# A helical minibinder against a hemerythrin-like protein from Halochromatium

Target, a hemerythrin-like domain-containing protein: MQKTHLAPTTGVAAEITPSGNSSGELIEWDDSYSVNVAEIDRQHRHLIALYNKLHEAMSRGKGNDVLELVFDELVEYTETHFKDEESYFHAIDYPDTQRHTMEHHAFVNRLAELQDKYHSGKAFLSVETLAFIRDWLNRHIKGSDKQYTQSFNANGIF

Starting binder, 65 residues: MSIEFRVEFHKSYLRLYHHRGKSPEAARDFFLKLVLPHYSEEERRELVERADREIAAFRAEVAAQ

Modelled complex:
Amino acid sequence: MQKTHLAPTTGVAAEITPSGNSSGELIEWDDSYSVNVAEIDRQHRHLIALYNKLHEAMSRGKGNDVLELVFDELVEYTETHFKDEESYFHAIDYPDTQRHTMEHHAFVNRLAELQDKYHSGKAFLSVETLAFIRDWLNRHIKGSDKQYTQSFNANGIF
Amino acid sequence: MSIEFRVEFHKSYLRLYHHRGKSPEAARDFFLKLVLPHYSEEERRELVERADREIAAFRAEVAAQ
Repeated sequence: MQKTHLAPTTGVAAEITPSGNSSGELIEWDDSYSVNVAEIDRQHRHLIALYNKLHEAMSRGKGNDVLELVFDELVEYTETHFKDEESYFHAIDYPDTQRHTMEHHAFVNRLAELQDKYHSGKAFLSVETLAFIRDWLNRHIKGSDKQYTQSFNANGIF
Repeated sequence: MSIEFRVEFHKSYLRLYHHRGKSPEAARDFFLKLVLPHYSEEERRELVERADREIAAFRAEVAAQ
């Protein structure tokens, strides 16, 4: 369970905000993630599932070989997902293609930077990298991806 | 998007693939598959040539480590 209120002692405050309970750092799908395009929603659910799998493996203290396999699955699926989105953008001449593609590039670049920083240490994957992936998925799916719904739907893509 | 900016994107894939134990050719092949459809035939040729030069540079960089 979330432990921010154990061993703490003074004010842990740190907080957490509740809710529910899963471990607090997992992503639970709900309708606010939908971009009203069935194939993209399916891909987003799969990305979230891979992030949660990576988080769980790390939380359970799995060894570096396991973390590497799950991380590779997540990266490979992300690559497929970006390719599919950018193909849709090209197919409908989406006006915001360049800004959206820049966000995909920034993700890959930052992930490479984080792996550079932590690959020389003992652990294959850092808590910082995991938090970056979580925060990026939430902001990108619920922000930038939702902005293309109207254009996709207007072009018959549901 | 300019070809120059896309080449910087390729460098990020080269590094990420290297950390995953993958070859620079695998990174280049994915990068080209991602970007080539969006460019003219002339631009595609330039992208391929630049991606191949980036592999050579990346290999030299890794060998110097």

The site is a helical face of the target, where nonpolar Val75, Val108 and Ala112 lie among histidines and charged residues such as Glu79, Lys83 and Asp116. The binder lays helix 1 across it, with helix 2 along one edge. Below, residues numbered up to 65 are the binder's, and higher numbers are the target's.

All structures and binding effects here come from modeling, and none has been checked by experiment. Each mutant is compared with the parent, meaning the best design so far.

## Helix 1 and the Lys83 edge

The first mutant combines Ser12 to Pro, Leu34 to His and Leu47 to Phe, for a large predicted loss. In the parent, Ser12 packs against the target's Val108 and hydrogen-bonds to Asn109, Leu34 rests on Lys83, and Leu47 in helix 3 has no lasting target contact. The mutant has no reliable pose. A mid-helix proline is suspect, but this combination cannot assign blame.

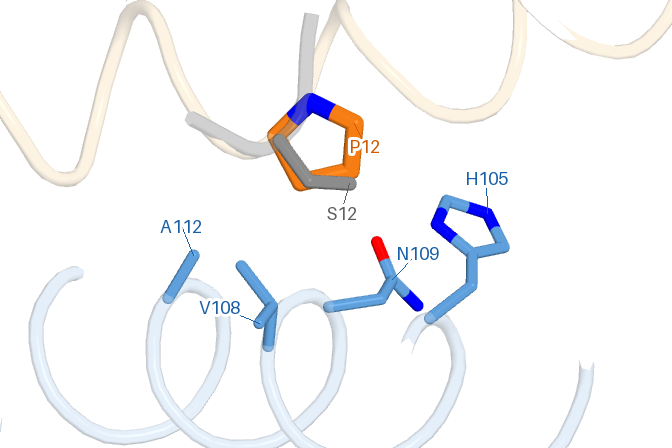
Ser12 to Pro, overlaid on the parent's pose near Val108 and Asn109, with the old side chain gray, the new one orange and target residues blue. Each close-up shows one of several predicted models, with close polar atoms joined by dashes; the text counts only contacts that most of the models share.

Phe9 to Tyr, Phe30 to Tyr and His38 to Asp together are expected to hurt. Tyr9 keeps the target's His105 but loses Val108, and Tyr30 adds a hydrogen bond to the Glu79 backbone. Asp38 only grazes His90, where the histidine packed, and Lys33 leaves Lys83. The lost packing may outweigh the new bond.

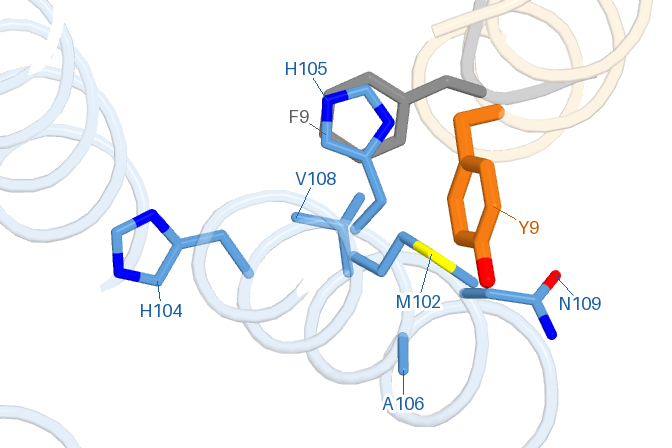
Phe9 to Tyr beside the target's His104, His105 and Val108.

With Phe9 to Ile alone, the binder is less likely to bind, by the model. Ile9 still meets His105, but both it and Ser12 lose Val108. A shorter, branched side chain probably cannot span this patch as a ring can.

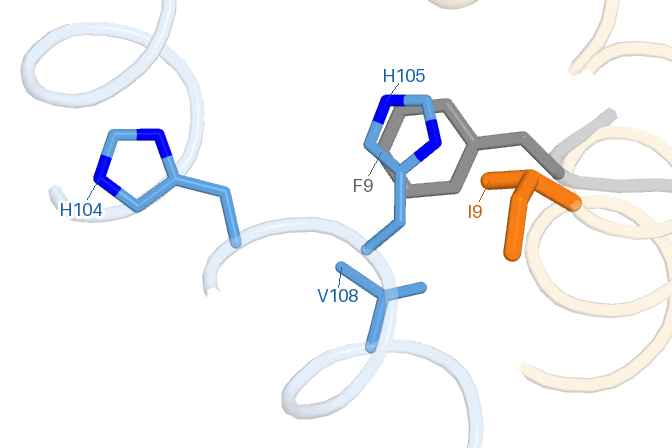
Phe9 to Ile near the target's His105 and Val108.

Leu34 to His by itself gives a large predicted loss. Leucine offers a nonpolar surface to the target's Lys83, whereas the histidine mutant cannot be placed with confidence, leaving no contacts to explain the drop.

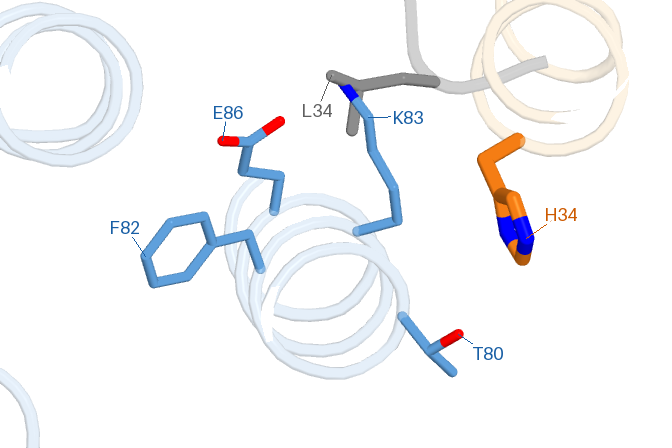
Leu34 to His near the target's Phe82, Lys83 and Glu86.

Pairing Phe9 to Tyr with Leu34 to His brings a predicted gain. Tyr9 adds the target's His104 to its packing on His105 and Val108, and His34 sits on Lys83, although Lys33 lets go. Phe5 picks up Thr101, while Ser12 and Arg15 gain hydrogen bonds to His105 and Asn109, respectively. Since His34 alone fared badly, tyrosine makes the difference in this background, perhaps by seating helix 1 better. Both mutations enter the parent.

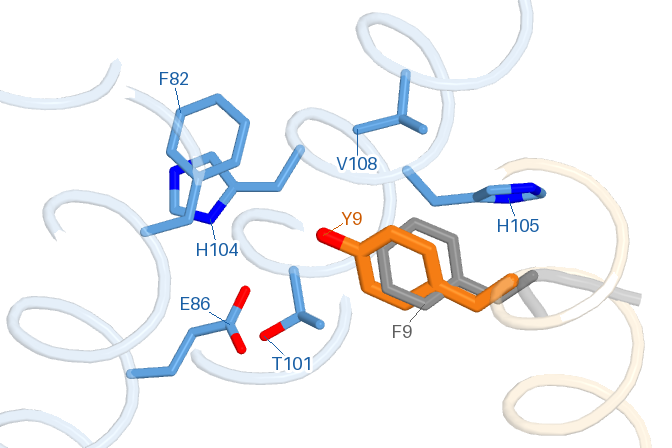
Phe9 to Tyr among the target's Glu86, His104, His105 and Val108.

Val35 to Arg is expected to hurt. The valine on helix 2 makes no steady target contact, while arginine forms salt bridges with Glu79 and Glu86. The charges match, so the contacts do not explain the loss.

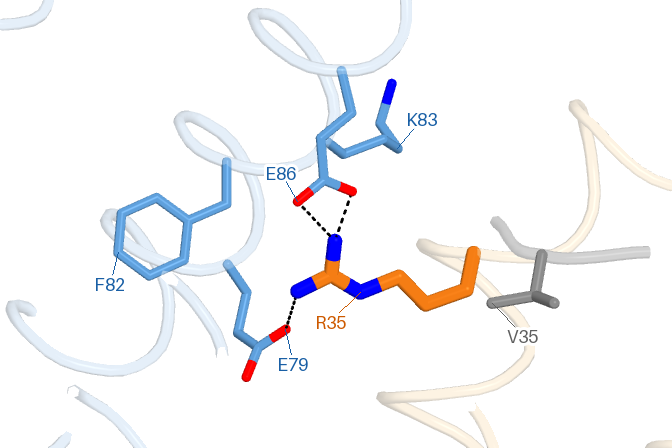
Val35 to Arg beside the target's Glu79 and Glu86.

## The Val108 patch and the start of helix 1

Ser12 to Pro, His18 to Tyr and Val35 to Arg make a mutant that the model finds far less likely to bind. No dependable pose emerges. Of the replaced residues, only Ser12 engages the target in the parent, including hydrogen bonds to His105 and Asn109.

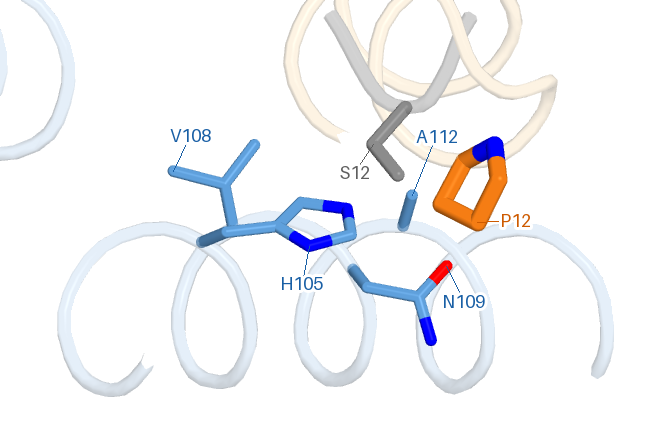
Ser12 to Pro, superimposed on the parent's pose by the target's His105, Val108 and Asn109.

On its own, Ser12 to Pro is a large predicted loss, again without a reliable pose. Proline lacks both serine's hydroxyl and the backbone NH that a helix uses. It probably removes hydrogen bonds and strains helix 1 just where it meets the target.

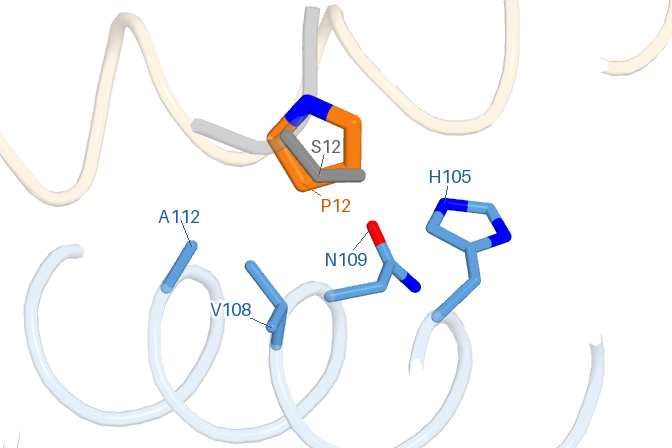
Ser12 to Pro alone, placed in the parent's pose near the target's His105 and Asn109.

Changing Phe5 to Glu makes binding less likely in the model. The ring covers the target's Thr101, Met102 and His105, whereas glutamate merely brushes Gln98 and Met102, and Met1 loses Gln98. A carboxylate seems a poor substitute for that broad nonpolar surface.

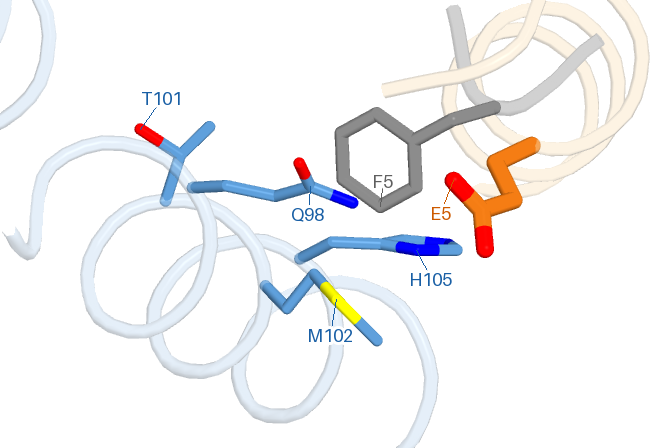
Phe5 to Glu near the target's Gln98, Thr101, Met102 and His105.

Phe5 to Trp with Arg15 to Glu is expected to hurt badly, and the pose becomes uncertain. The parent's Arg15 hydrogen-bonds to Asn109, packs on Ala112 and pairs with Asp116, which a glutamate would probably repel. The bulkier ring at position 5 could also contribute.

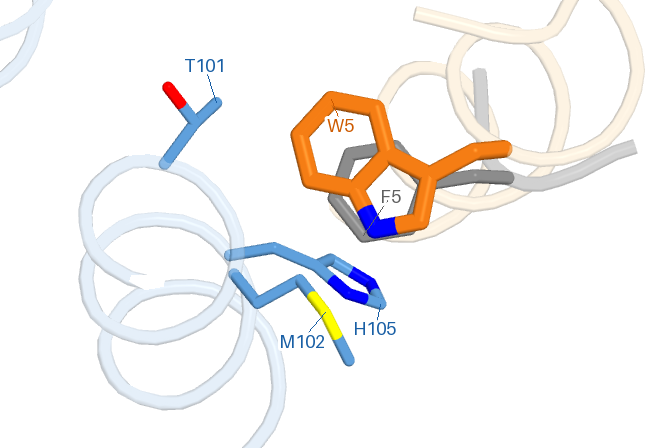
Phe5 to Trp beside the target's Thr101, Met102 and His105.

The model predicts a large loss for Ser12 to Pro combined with Val35 to Arg and Glu61 to Arg. Glu61, on helix 3, has no steady target contact to give up. The mutant finds no convincing placement, just as with the proline alone.

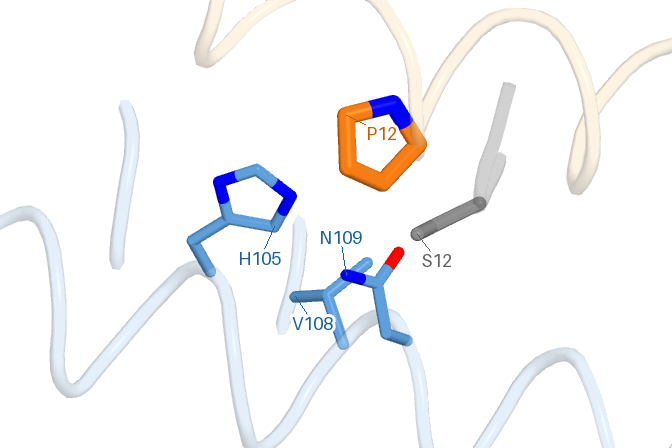
Ser12 to Pro near the target's His105, Val108 and Asn109.

## Around Val75, Glu79 and Glu86

Tyr13 to Trp is expected to help. Tryptophan keeps tyrosine's packing on the target's Glu79 and Val108 and extends to Val75, suggesting room for a larger ring. Phe30 also gains Lys83, while Leu16 loses Val75 and Arg20 gives up its salt bridge to Glu79. Trp13 is carried forward.

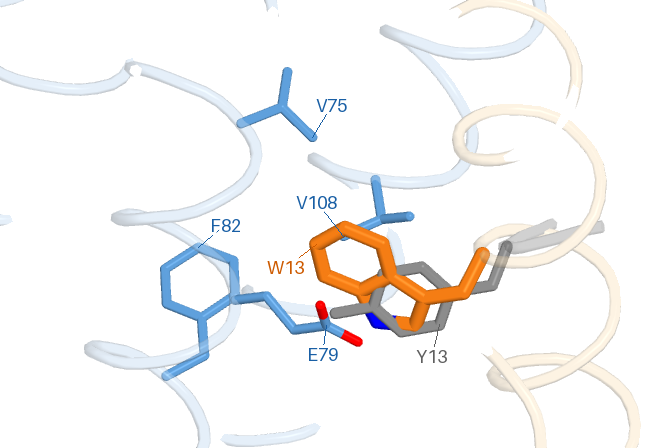
Tyr13 to Trp among the target's Val75, Glu79, Phe82 and Val108.

In this parent, Ser12 to Pro plus Val35 to Arg makes binding far less likely, by the model. This time there is a pose: Pro12 packs on His105, Val108 and Asn109 without serine's hydrogen bonds, and Arg35 pairs with Glu86. Phe5 loses His105, Tyr9 loses Val108 and Trp13 loses Val75, consistent with a poorly seated helix 1.

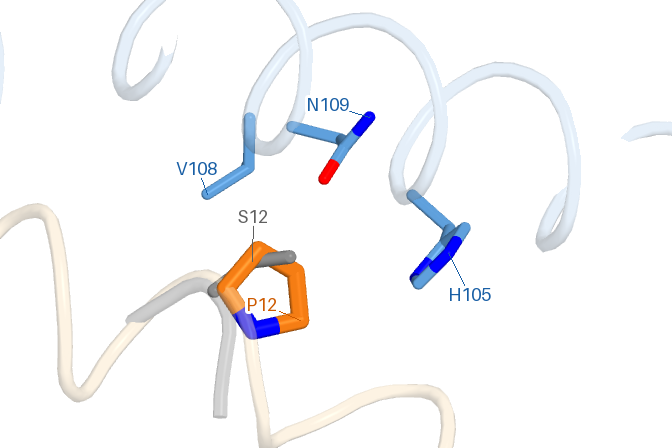
Ser12 to Pro against the target's His105, Val108 and Asn109.

Val35 to Arg alone now gives a large predicted loss. Arginine bridges to Glu86 and hydrogen-bonds to the Glu79 backbone. Tyr9 trades Val108 for Glu86 and Leu16 regains Val75, but Ser12 loses its hydrogen bonds to His105 and Asn109. Those changes on helix 1 may cost more than the arginine earns.

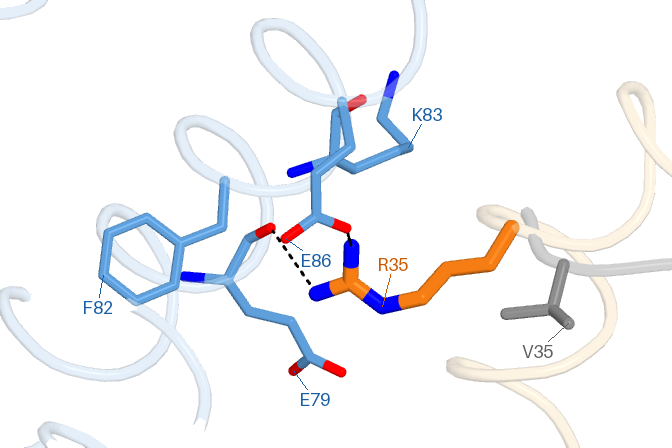
Val35 to Arg near the target's Glu79, Lys83 and Glu86.

Glu8 to Leu, Val35 to Arg and Leu47 to Phe together yield a predicted gain. Leu8 packs on the target's His105, which glutamate hardly reached, and Arg35 pairs with Glu86. Phe47, like the leucine before it, has no steady target contact. Tyr9 again trades Val108 for Glu86, and Leu16 takes Val75 as Trp13 leaves it. Ser12 loses its bond to Asn109 but keeps the one to His105.

Given how Arg35 fared alone, the benefit depends on Leu8, Phe47 or both. Leu8's packing is the visible candidate, but an effect of Phe47 within the binder cannot be excluded. All three mutations join the parent.

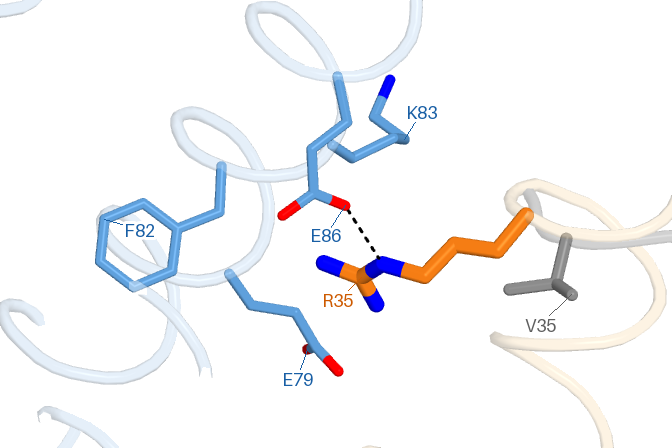
Val35 to Arg in the triple mutant, by the target's Glu79 and Glu86.

## The ends of helix 1 and its neighbors

Arg20 to Asn is expected to hurt severely. Arginine pairs with the target's Asp72 and lies across Val75. The mutant adopts a different pose, with Asn20 against Ile92 and Asn155. A short, neutral side chain presumably cannot anchor this end of the helix in the same way.

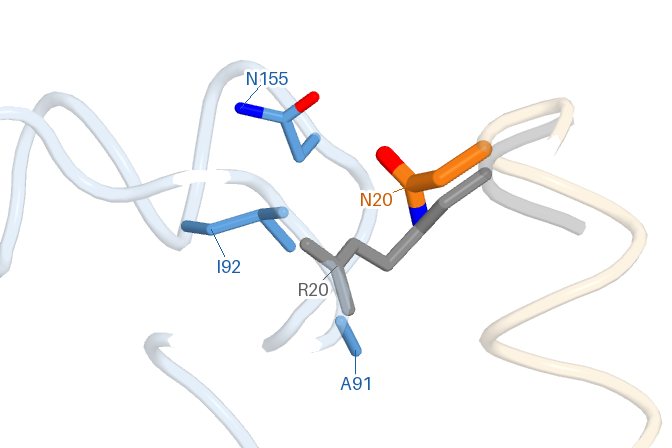
Arg20 to Asn, with the parent overlaid on the new pose near the target's Ala91, Ile92 and Asn155.

For Phe5 to Trp with His34 to Arg, the prediction is a large loss. Trp5 keeps Met102 and His105 but loses Thr101. Arg34 still packs on the target's Lys83, now bringing like charges together. Ser12 regains its bond to Asn109, and Arg35 adds contacts with Lys83 and the Glu79 backbone. Repulsion and a poorer ring fit are both plausible causes.

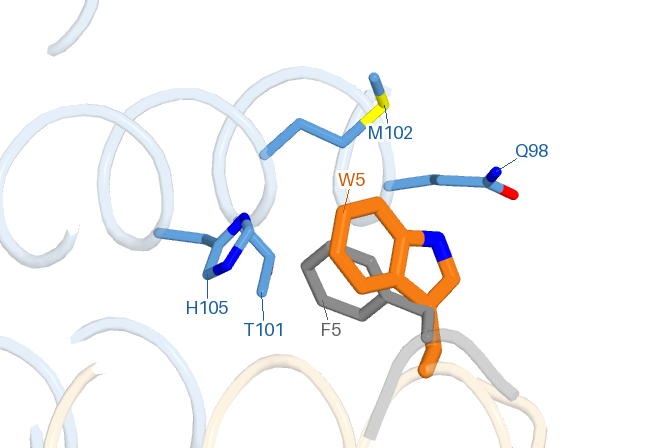
Phe5 to Trp near the target's Thr101, Met102 and His105.

Tyr17 to Glu leaves the binder much less likely to bind, by the model. Tyrosine both packs on and hydrogen-bonds to the target's Glu79, and without it no trustworthy pose is found. Glutamate removes the ring and probably sets one negative charge against another.

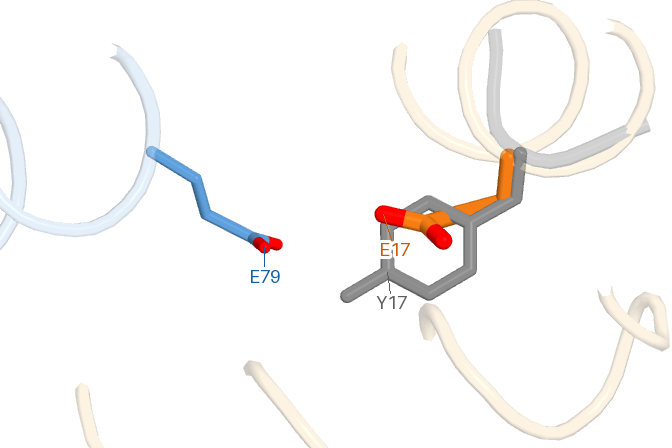
Tyr17 to Glu, laid onto the parent's pose beside the target's Glu79.

## The interface as a whole

The best design carries Glu8 to Leu, Phe9 to Tyr, Tyr13 to Trp, Leu34 to His, Val35 to Arg and Leu47 to Phe. By the model it is far more likely to bind than the starting binder, and its interface is predicted with confidence.

Final sequence: MSIEFRVLYHKSWLRLYHHRGKSPEAARDFFLKHRLPHYSEEERREFVERADREIAAFRAEVAAQ

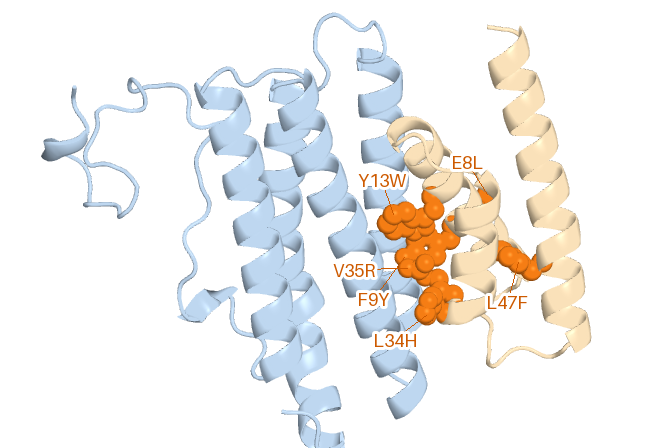
The final complex, with the target pale blue, the binder pale orange and the mutated side chains as orange spheres.

The predictions favor an unbroken helix 1 with aromatic residues along its binding face. Phe5 covers the target's Thr101, Met102 and His105. Tyr9 packs on His104 and His105 and hydrogen-bonds to Glu86, while Trp13 spans Glu79 and Val108. Between them, a small hydrogen-bonding Ser12 suits His105. Leu8 and Leu16 add nonpolar packing, though neither was tested alone.

Toward the acidic residues, the predictions favor hydrogen-bond donors and positive charge: Tyr17 for Glu79, Arg20 for Asp72, and Arg15 and the unmutated His19 for Asp116. On helix 2, His34 and Arg35 are conditional choices, since each is a predicted loss alone and appears in a gain only alongside other mutations.

The model argues against proline at 12, isoleucine at 9, glutamate at 5 or 17, and asparagine at 20. Trp5, Glu15 and Arg34 also look risky, but that evidence comes only from combinations. Finally, an added salt bridge does not by itself promise a predicted gain, so check what happens to the rest of the interface.